# Fitting a minibinder around a loop tyrosine

A tyrosine sits in a loop of our target, a metallopeptidase family protein from Verrucomicrobiota, and side chains from two helices of a 91-residue minibinder gather around it. Nearby, the target offers a tryptophan, a second tyrosine and several acidic residues.

Target sequence: MRLPKYDWPKLERIAGTVVKACLDDLPDEIRDQAGKVTCLYRHYHPNAPHVDPEAMYMLGEYISYGEDSGSIDESGVIALYLGAIAWYCEDEDFVFEDEVQTTFLHELGHHFGWDEEEVEERGL

Starting binder: SAIRELAEEVAEILEAYIEAGVSDELREEVIQKIREAKNGNPELRAELRKTQKGRQLLHFIFILIKYLEESNDEETLREYFRVLQKFIEEN

Predicted starting complex, target first:
């Protein structure tokens, strides 16, 4: 199966703008710590489509470099899989920017140690 | 849960197709059944759209449909079945 191709520089610029807006809108008490997270803009998960079919639907991922992912002082990486997000938006007729925001905030919740219920309570 | 409900329905359709021998003659019928499972219950679909896991399931089923439009390799379909089983087990 072939993965769709997109205008990657355009999607990356849009995603970067959305992520910056998300960070700027955070409460003051967590904004500085959220800014320590590195955001990577990838086309698709590296295992898609050949190694793991699960990788094809992954929209984002939080990667902790510390052993205690609940530590607010630890740096981490959020990967956004822009091709998967764009493809999902075409399928569901959603706005790309809205899904980038939703995916980013979901993964950011993992940086702060929020469990899935806490993330879902915030509509993420 | 909404996730389990949809994943079980699609998994049953896919399993029946695999057990029937993964024939080209049945492929279009299977695609139609999976589309109806995904899209035929607006309330279920709206509930699934509320969480990341539900959105991932909807997108995975779309990917399964796109695969079936062009291919029907049994090993690949068994991998997709395993993904559906993980959705069921986790939800």
């Amino acid at each position: 199966m072939r993965l769709p191709k997109y205008d990657w520089p355009k999607l990356e610029r849009i995603a970067g703008t959305v992520v910056k807006a998300c960070l700027d809108d955070l409460p003051d008490e967590i904004r500085d710590q959220a800014g320590k997270v590195t955001c990577l803009y990838r086309h698709y998960h590296p295992n898609a489509p050949h190694v793991d079919p699960e990788a094809m639907y992954m929209l984002g991922e939080y990667i902790s470099y510390g052993e205690d992912s609940g530590s607010i002082d630890e740096s981490g990486v959020i990967a956004l899989y822009l091709g998967a997000i764009a493809w999902y938006c075409e399928d569901e007729d959603f706005v790309f920017e809205d899904e980038v925001q939703t995916t980013f905030l979901h993964e950011l919740g993992h940086h702060f140690g929020w469990d899935e219920e806490e993330v879902e309570e915030r509509g993420l | 849960s909404a996730i389990r409900e949809l994943a079980e329905e699609v998994a049953e359709i896919l399993e029946a197709y695999i057990e029937a021998g993964v024939s080209d003659e049945l492929r279009e019928e299977v695609i139609q059944k999976i589309r109806e499972a995904k899209n035929g219950n607006p309330e279920l679909r709206a509930e699934l759209r509320k969480t990341q896991k539900g959105r991932q399931l909807l997108h995975f089923i779309f990917i399964l449909i796109k695969y079936l439009e062009e291919s029907n390799d049994e090993e690949t379909l068994r991998e997709y079945f395993r993904v559906l089983q993980k959705f069921i087990e986790e939800n």

Each candidate makes one mutation in the template, meaning the best design so far. All structures and binding changes here are computational predictions, not experimental observations.

## 1. Histidine 59 to phenylalanine

His59, on binder helix 4, nestles among the target's Trp87, Tyr88 and that loop tyrosine, Tyr57. Mutating it to phenylalanine is predicted to weaken binding. No reliable bound structure emerges, perhaps because the larger ring fits poorly.

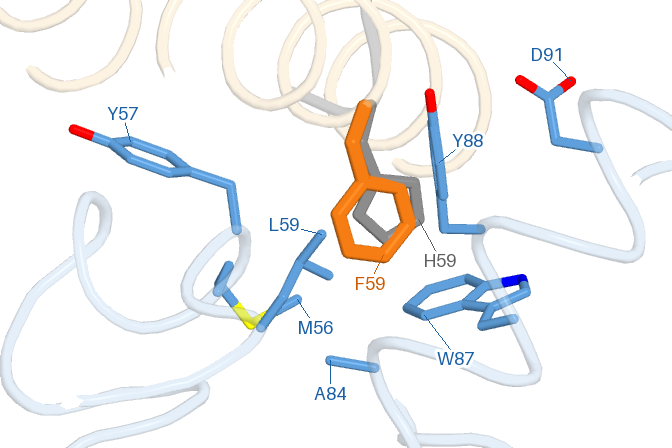
Histidine 59 (gray) to phenylalanine (orange), with target residues including Tyr57, Trp87 and Tyr88 in blue. These views use one predicted model apiece and draw its polar contacts as dashes; only those that persist from model to model count as bonds in the text.

## 2. Phenylalanine 60 to leucine

Next along the helix, Phe60 leans on the target's Tyr57. Modelled in the complex, the leucine variant appears to bind more strongly and becomes the template. Leucine keeps that contact, and its smaller bulk may let helix 5 resettle: binder Glu79 now meets target Pro53.

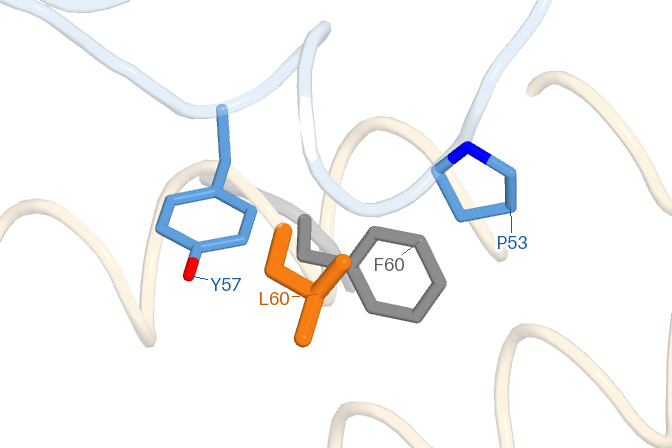
Phenylalanine 60 to leucine, beside target Pro53 and Tyr57.

## 3. Arginine 55 to leucine

Arg55, on binder helix 4, touches the target's Tyr88 and Thr102 and forms a salt bridge with its Glu99. For the leucine variant, predicted affinity declines. Leucine reaches target Tyr88 and Phe94, but greasy contact apparently cannot replace the charge pair.

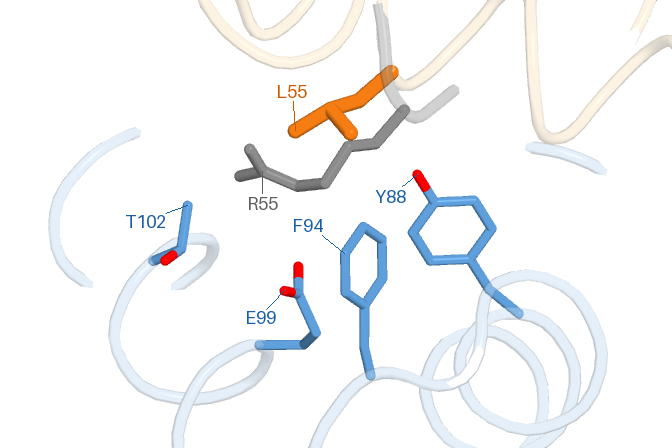
Arginine 55 to leucine, with target Tyr88, Phe94, Glu99 and Thr102.

## 4. Phenylalanine 87 to tyrosine

The binder's Phe87, on helix 5, rests against target Tyr57. When you put tyrosine here, computed affinity falls. The ring contact survives, while binder Thr51 loses target Glu120. Neither clearly explains the drop.

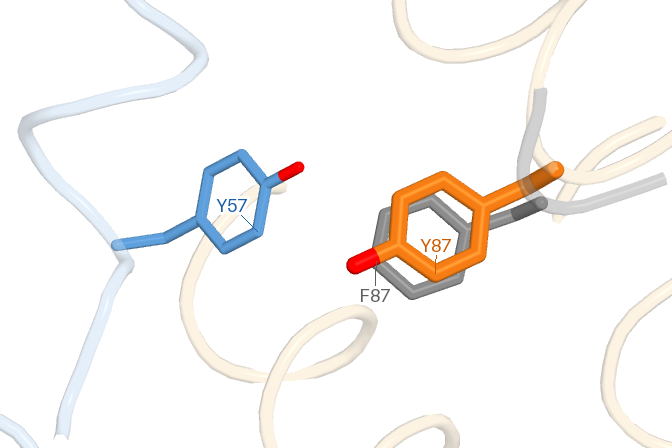
Phenylalanine 87 to tyrosine, beside target Tyr57.

## 5. Glutamine 56 to glutamate

Gln56, on binder helix 4, touches the target's Tyr57 and Leu59 and hydrogen-bonds to the latter's backbone. Glutamate here likely makes a better binder, according to the prediction, and is carried forward. It keeps the same contacts, so the gain may come from a charged oxygen accepting that hydrogen bond more strongly.

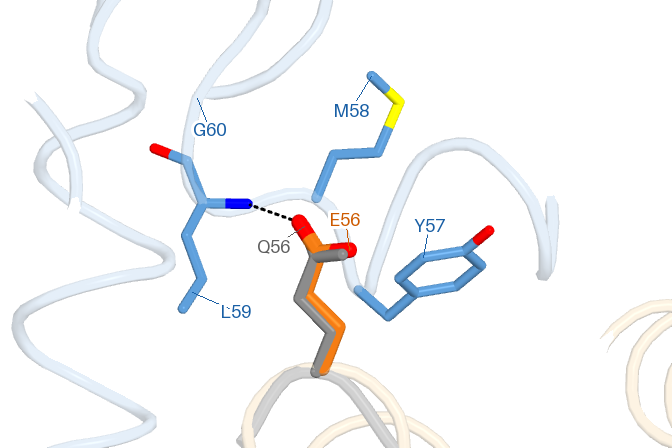
Glutamine 56 to glutamate, along target Tyr57 through Gly60.

## 6. Tyrosine 80 to phenylalanine

On binder helix 5, Tyr80 lies against target Pro53. Phenylalanine is predicted to strengthen binding and joins the template. The ring still meets the proline, and binder Tyr67 picks up target Val51. This nonpolar patch probably has little use for a hydroxyl.

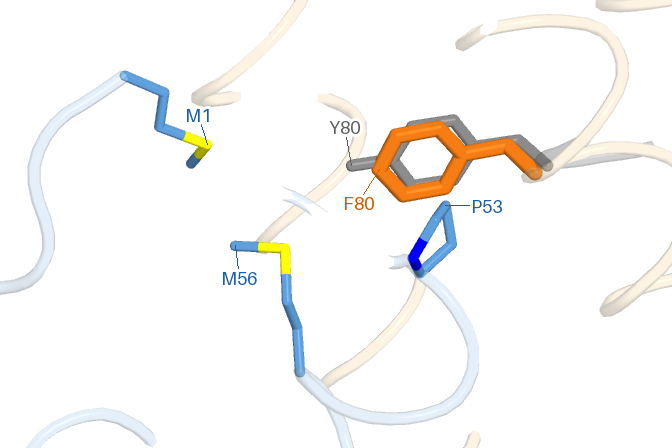
Tyrosine 80 to phenylalanine, with target Met1, Pro53 and Met56.

## 7. Histidine 59 to leucine

Binder His59 still sits among the target's Tyr57, Trp87 and Tyr88. The modelled leucine variant looks like a far weaker binder. It has no trustworthy placement on the target, suggesting that hydrophobicity alone does not satisfy this pocket.

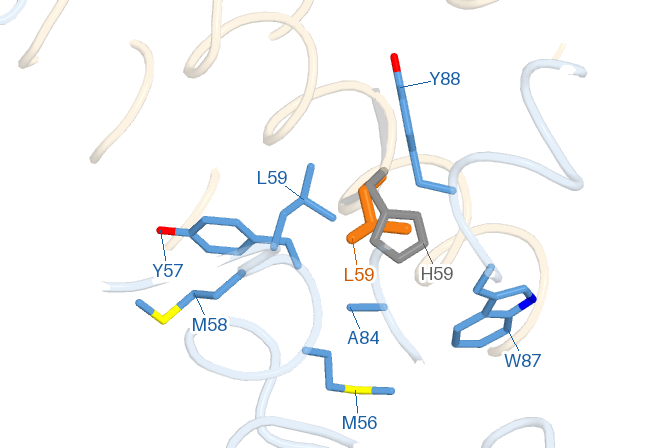
Histidine 59 to leucine, overlaid on the template's pose among target Tyr57, Trp87 and Tyr88.

## 8. Leucine 58 to arginine

Leu58, on binder helix 4, only grazes the target's Tyr88, Asp91 and Glu92. For the arginine variant, predicted affinity declines sharply, and the binding geometry becomes uncertain. Despite the acids nearby, a long, charged side chain may be hard to accommodate here.

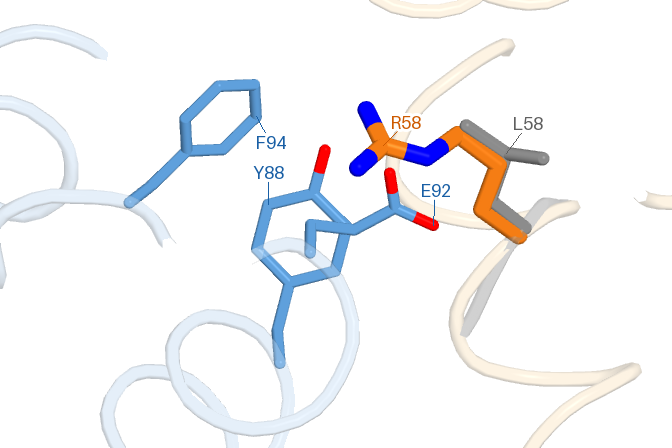
Leucine 58 to arginine, overlaid on the template's pose near target Tyr88, Glu92 and Phe94.

## 9. Leucine 58 to phenylalanine

The same loosely engaged leucine now becomes phenylalanine. With this ring in place, computed affinity rises, and the mutation is kept. Phe58 presses against target Glu92, plausibly filling space that leucine leaves open. Meanwhile, binder Lys38 and Arg49 lose their salt bridges to that glutamate, and Arg49 engages the target's Tyr88 and Glu99.

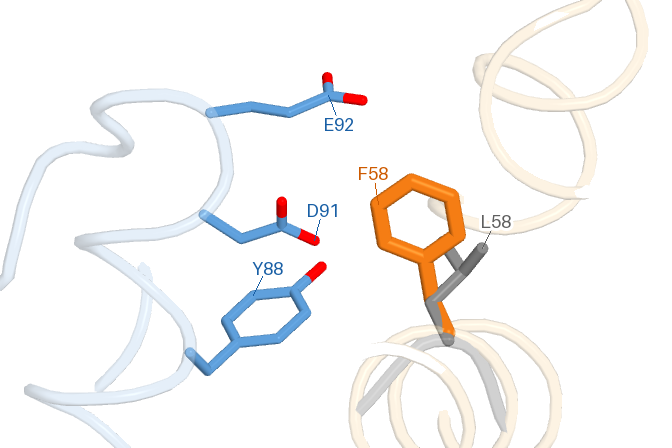
Leucine 58 to phenylalanine, with target Tyr88, Asp91 and Glu92.

## 10. Histidine 59 to phenylalanine

In this template, His59 hydrogen-bonds to the backbone of target Ala84 as well as touching its three aromatic neighbours. Phenylalanine here is predicted to make a far poorer binder. Again no dependable complex appears, consistent with a pocket that is particular about shape.

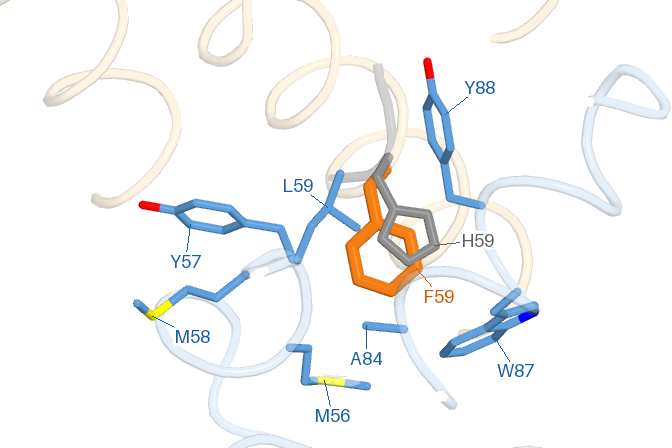
Histidine 59 to phenylalanine, overlaid on the template's pose near target Tyr57, Ala84, Trp87 and Tyr88.

## 11. Phenylalanine 80 to isoleucine

The binder's Phe80 covers target Pro53. Mutating it to isoleucine greatly weakens predicted binding. Isoleucine makes no lasting contact with the target, and binder Tyr67 and Val83 lose target Val51 and Pro53, respectively. The shorter side chain probably cannot span the gap.

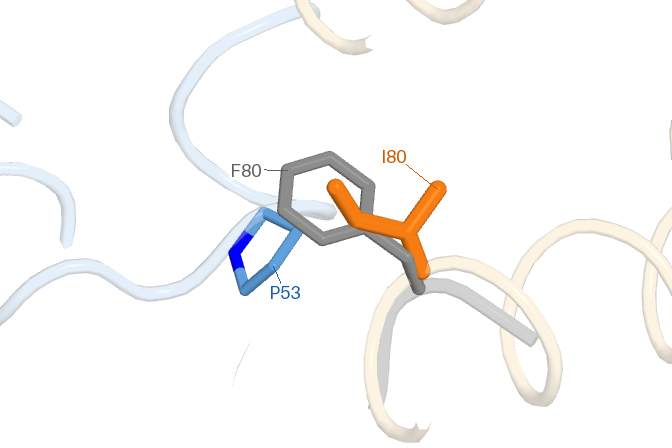
Phenylalanine 80 to isoleucine, with target Pro53.

## 12. Glutamate 56 to aspartate

Binder Glu56 touches the target's Tyr57 and Leu59. In the modelled complex, the aspartate variant appears to bind far more weakly. Of those two partners it keeps only Tyr57, and binder Arg55 also loses target Leu59. The charge is unchanged, so being one carbon shorter is the likely problem.

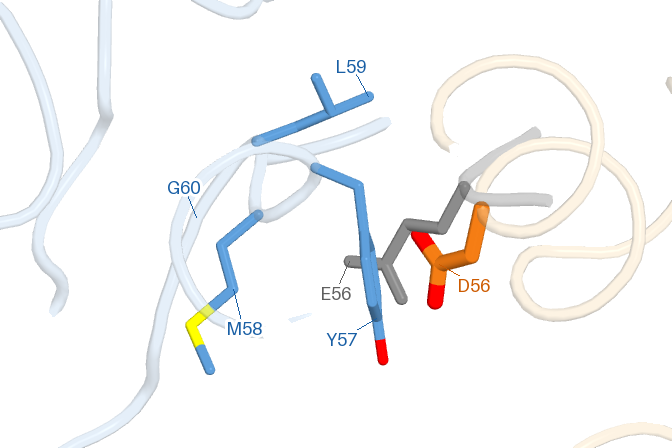
Glutamate 56 to aspartate, along target Tyr57 through Gly60.

## 13. Histidine 59 to leucine

Leucine replaces binder His59 in the current template, where the histidine contacts the target's Tyr57, Ala84, Trp87 and Tyr88. For this variant, predicted affinity declines steeply. With no credible bound structure to inspect, a shape mismatch remains a guess.

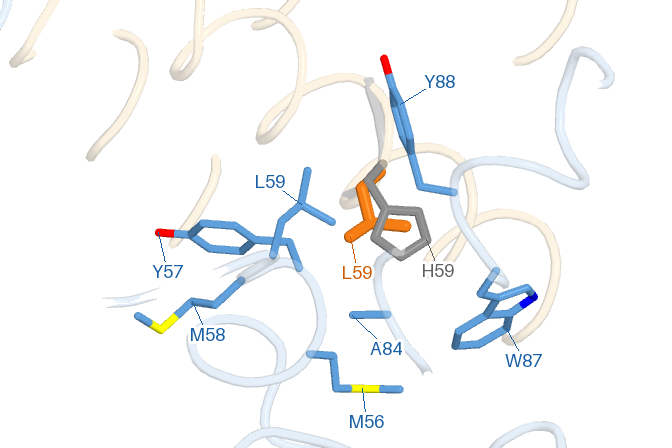
Histidine 59 to leucine, overlaid on the template's pose near target Tyr57, Ala84, Trp87 and Tyr88.

## 14. Arginine 55 to tyrosine

Binder Arg55 now touches the target's Leu59, Tyr88 and Thr102, pairs with its Glu99, and hydrogen-bonds to its Thr103 and the Glu99 backbone. When you substitute tyrosine, computed affinity plunges, and the binder cannot be placed with confidence. A rigid, neutral ring presumably cannot reproduce arginine's network.

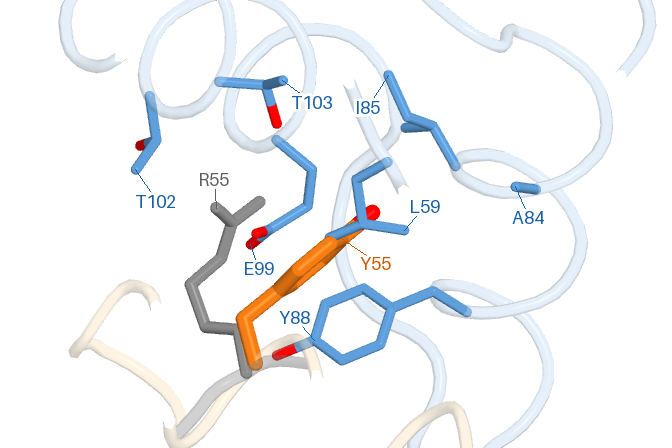
Arginine 55 to tyrosine, overlaid on the template's pose near target Tyr88, Glu99, Thr102 and Thr103.

## 15. Lysine 86 to alanine

Lys86, on binder helix 5, forms a salt bridge with target Glu54. The alanine variant is predicted to be about on par with the template, which stays as it is. Alanine makes no persistent contact. The bridge may be worth little, or new links from binder Lys38 and Gln52 to target Glu92 and Glu107 may compensate.

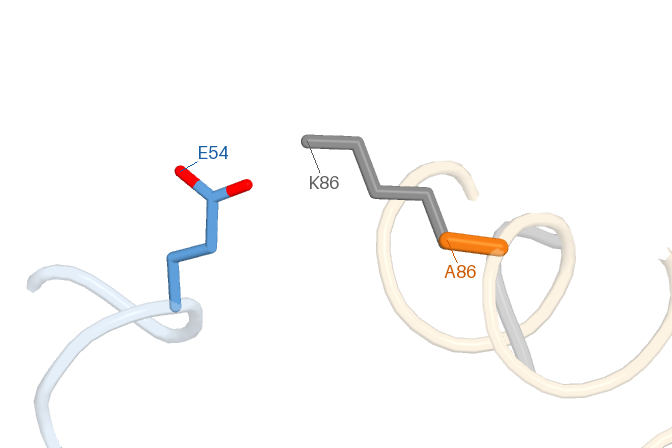
Lysine 86 to alanine, with target Glu54.

## 16. Phenylalanine 80 to valine

Valine replaces the binder ring that rests on target Pro53. This mutation is predicted to weaken binding greatly. Like isoleucine, valine fails to stay in touch with the target. Both lack the ring's reach, and their branching close to the backbone may also suit helix 5 less well.

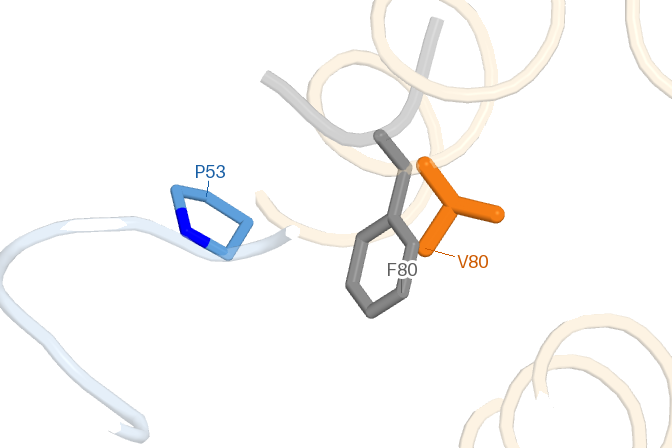
Phenylalanine 80 to valine, with target Pro53.

## 17. Phenylalanine 62 to lysine

Phe62, on binder helix 4, lies against the target's Trp87 and Asp91. The modelled lysine variant appears to be a stronger binder and becomes the template. Lysine forms a salt bridge with target Glu92 and hydrogen-bonds to the target backbone at Trp87, Tyr88 and Glu90. A target helix ends here, and its exposed carbonyl oxygens probably welcome a positive cap. Binder Arg45 also gains target Asp93 and Phe94.

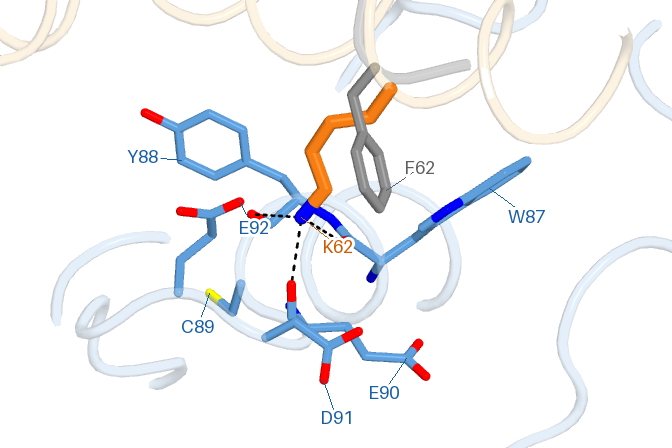
Phenylalanine 62 to lysine, beside target Trp87 through Glu92.

## 18. Histidine 59 to isoleucine

Binder His59 is enclosed by the target's Tyr57, Leu59, Ala84, Trp87 and Tyr88, and hydrogen-bonds to the Ala84 backbone. For the isoleucine variant, predicted affinity holds roughly steady, and the template keeps histidine. Isoleucine touches all three aromatic residues without the hydrogen bond, so that bond seems dispensable here. Its shape may fit better than leucine's, but the template has also gained Lys62 since leucine was tried.

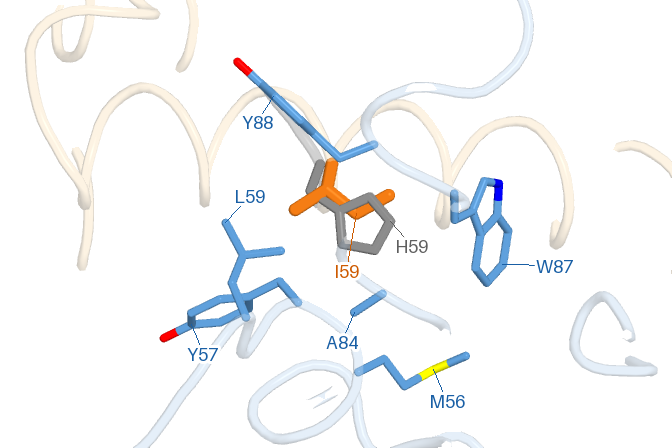
Histidine 59 to isoleucine, among target Tyr57, Ala84, Trp87 and Tyr88.

## What this target wants

The best design is candidate 17, predicted to bind far better than the start. It combines glutamine 56 to glutamate, leucine 58 to phenylalanine, phenylalanine 60 to leucine, phenylalanine 62 to lysine and tyrosine 80 to phenylalanine.

Final binder: SAIRELAEEVAEILEAYIEAGVSDELREEVIQKIREAKNGNPELRAELRKTQKGRELFHLIKILIKYLEESNDEETLREFFRVLQKFIEEN

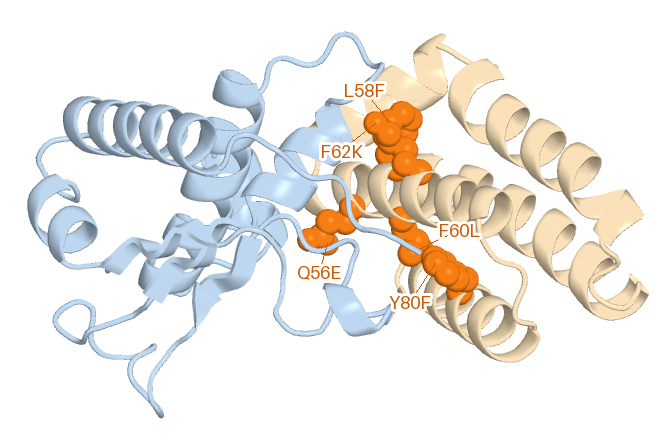
The final complex, with the target pale blue, the binder pale orange and the mutated side chains as orange spheres.

Binder helix 4 carries most of the interface. In the target's aromatic pocket, the predictions favor histidine at binder position 59, with isoleucine comparable in the final template. Beside target Tyr57, they favor glutamate at binder position 56 and leucine at 60. Toward the target's acidic residues, they prefer arginine at 55 and lysine at 62, with phenylalanine at 58 between them.

On binder helix 5, the predictions favor phenylalanine at both 80 and 87, against target Pro53 and Tyr57, while the lysine at 86 appears optional.

The binder changes they disfavor are shorter side chains at 56 or 80, ring hydroxyls at 80 or 87, leucine or tyrosine at 55, and leucine or phenylalanine at 59. Arginine at 58 belongs with these too: even on an acidic surface, positive charge seems to help only where its geometry fits.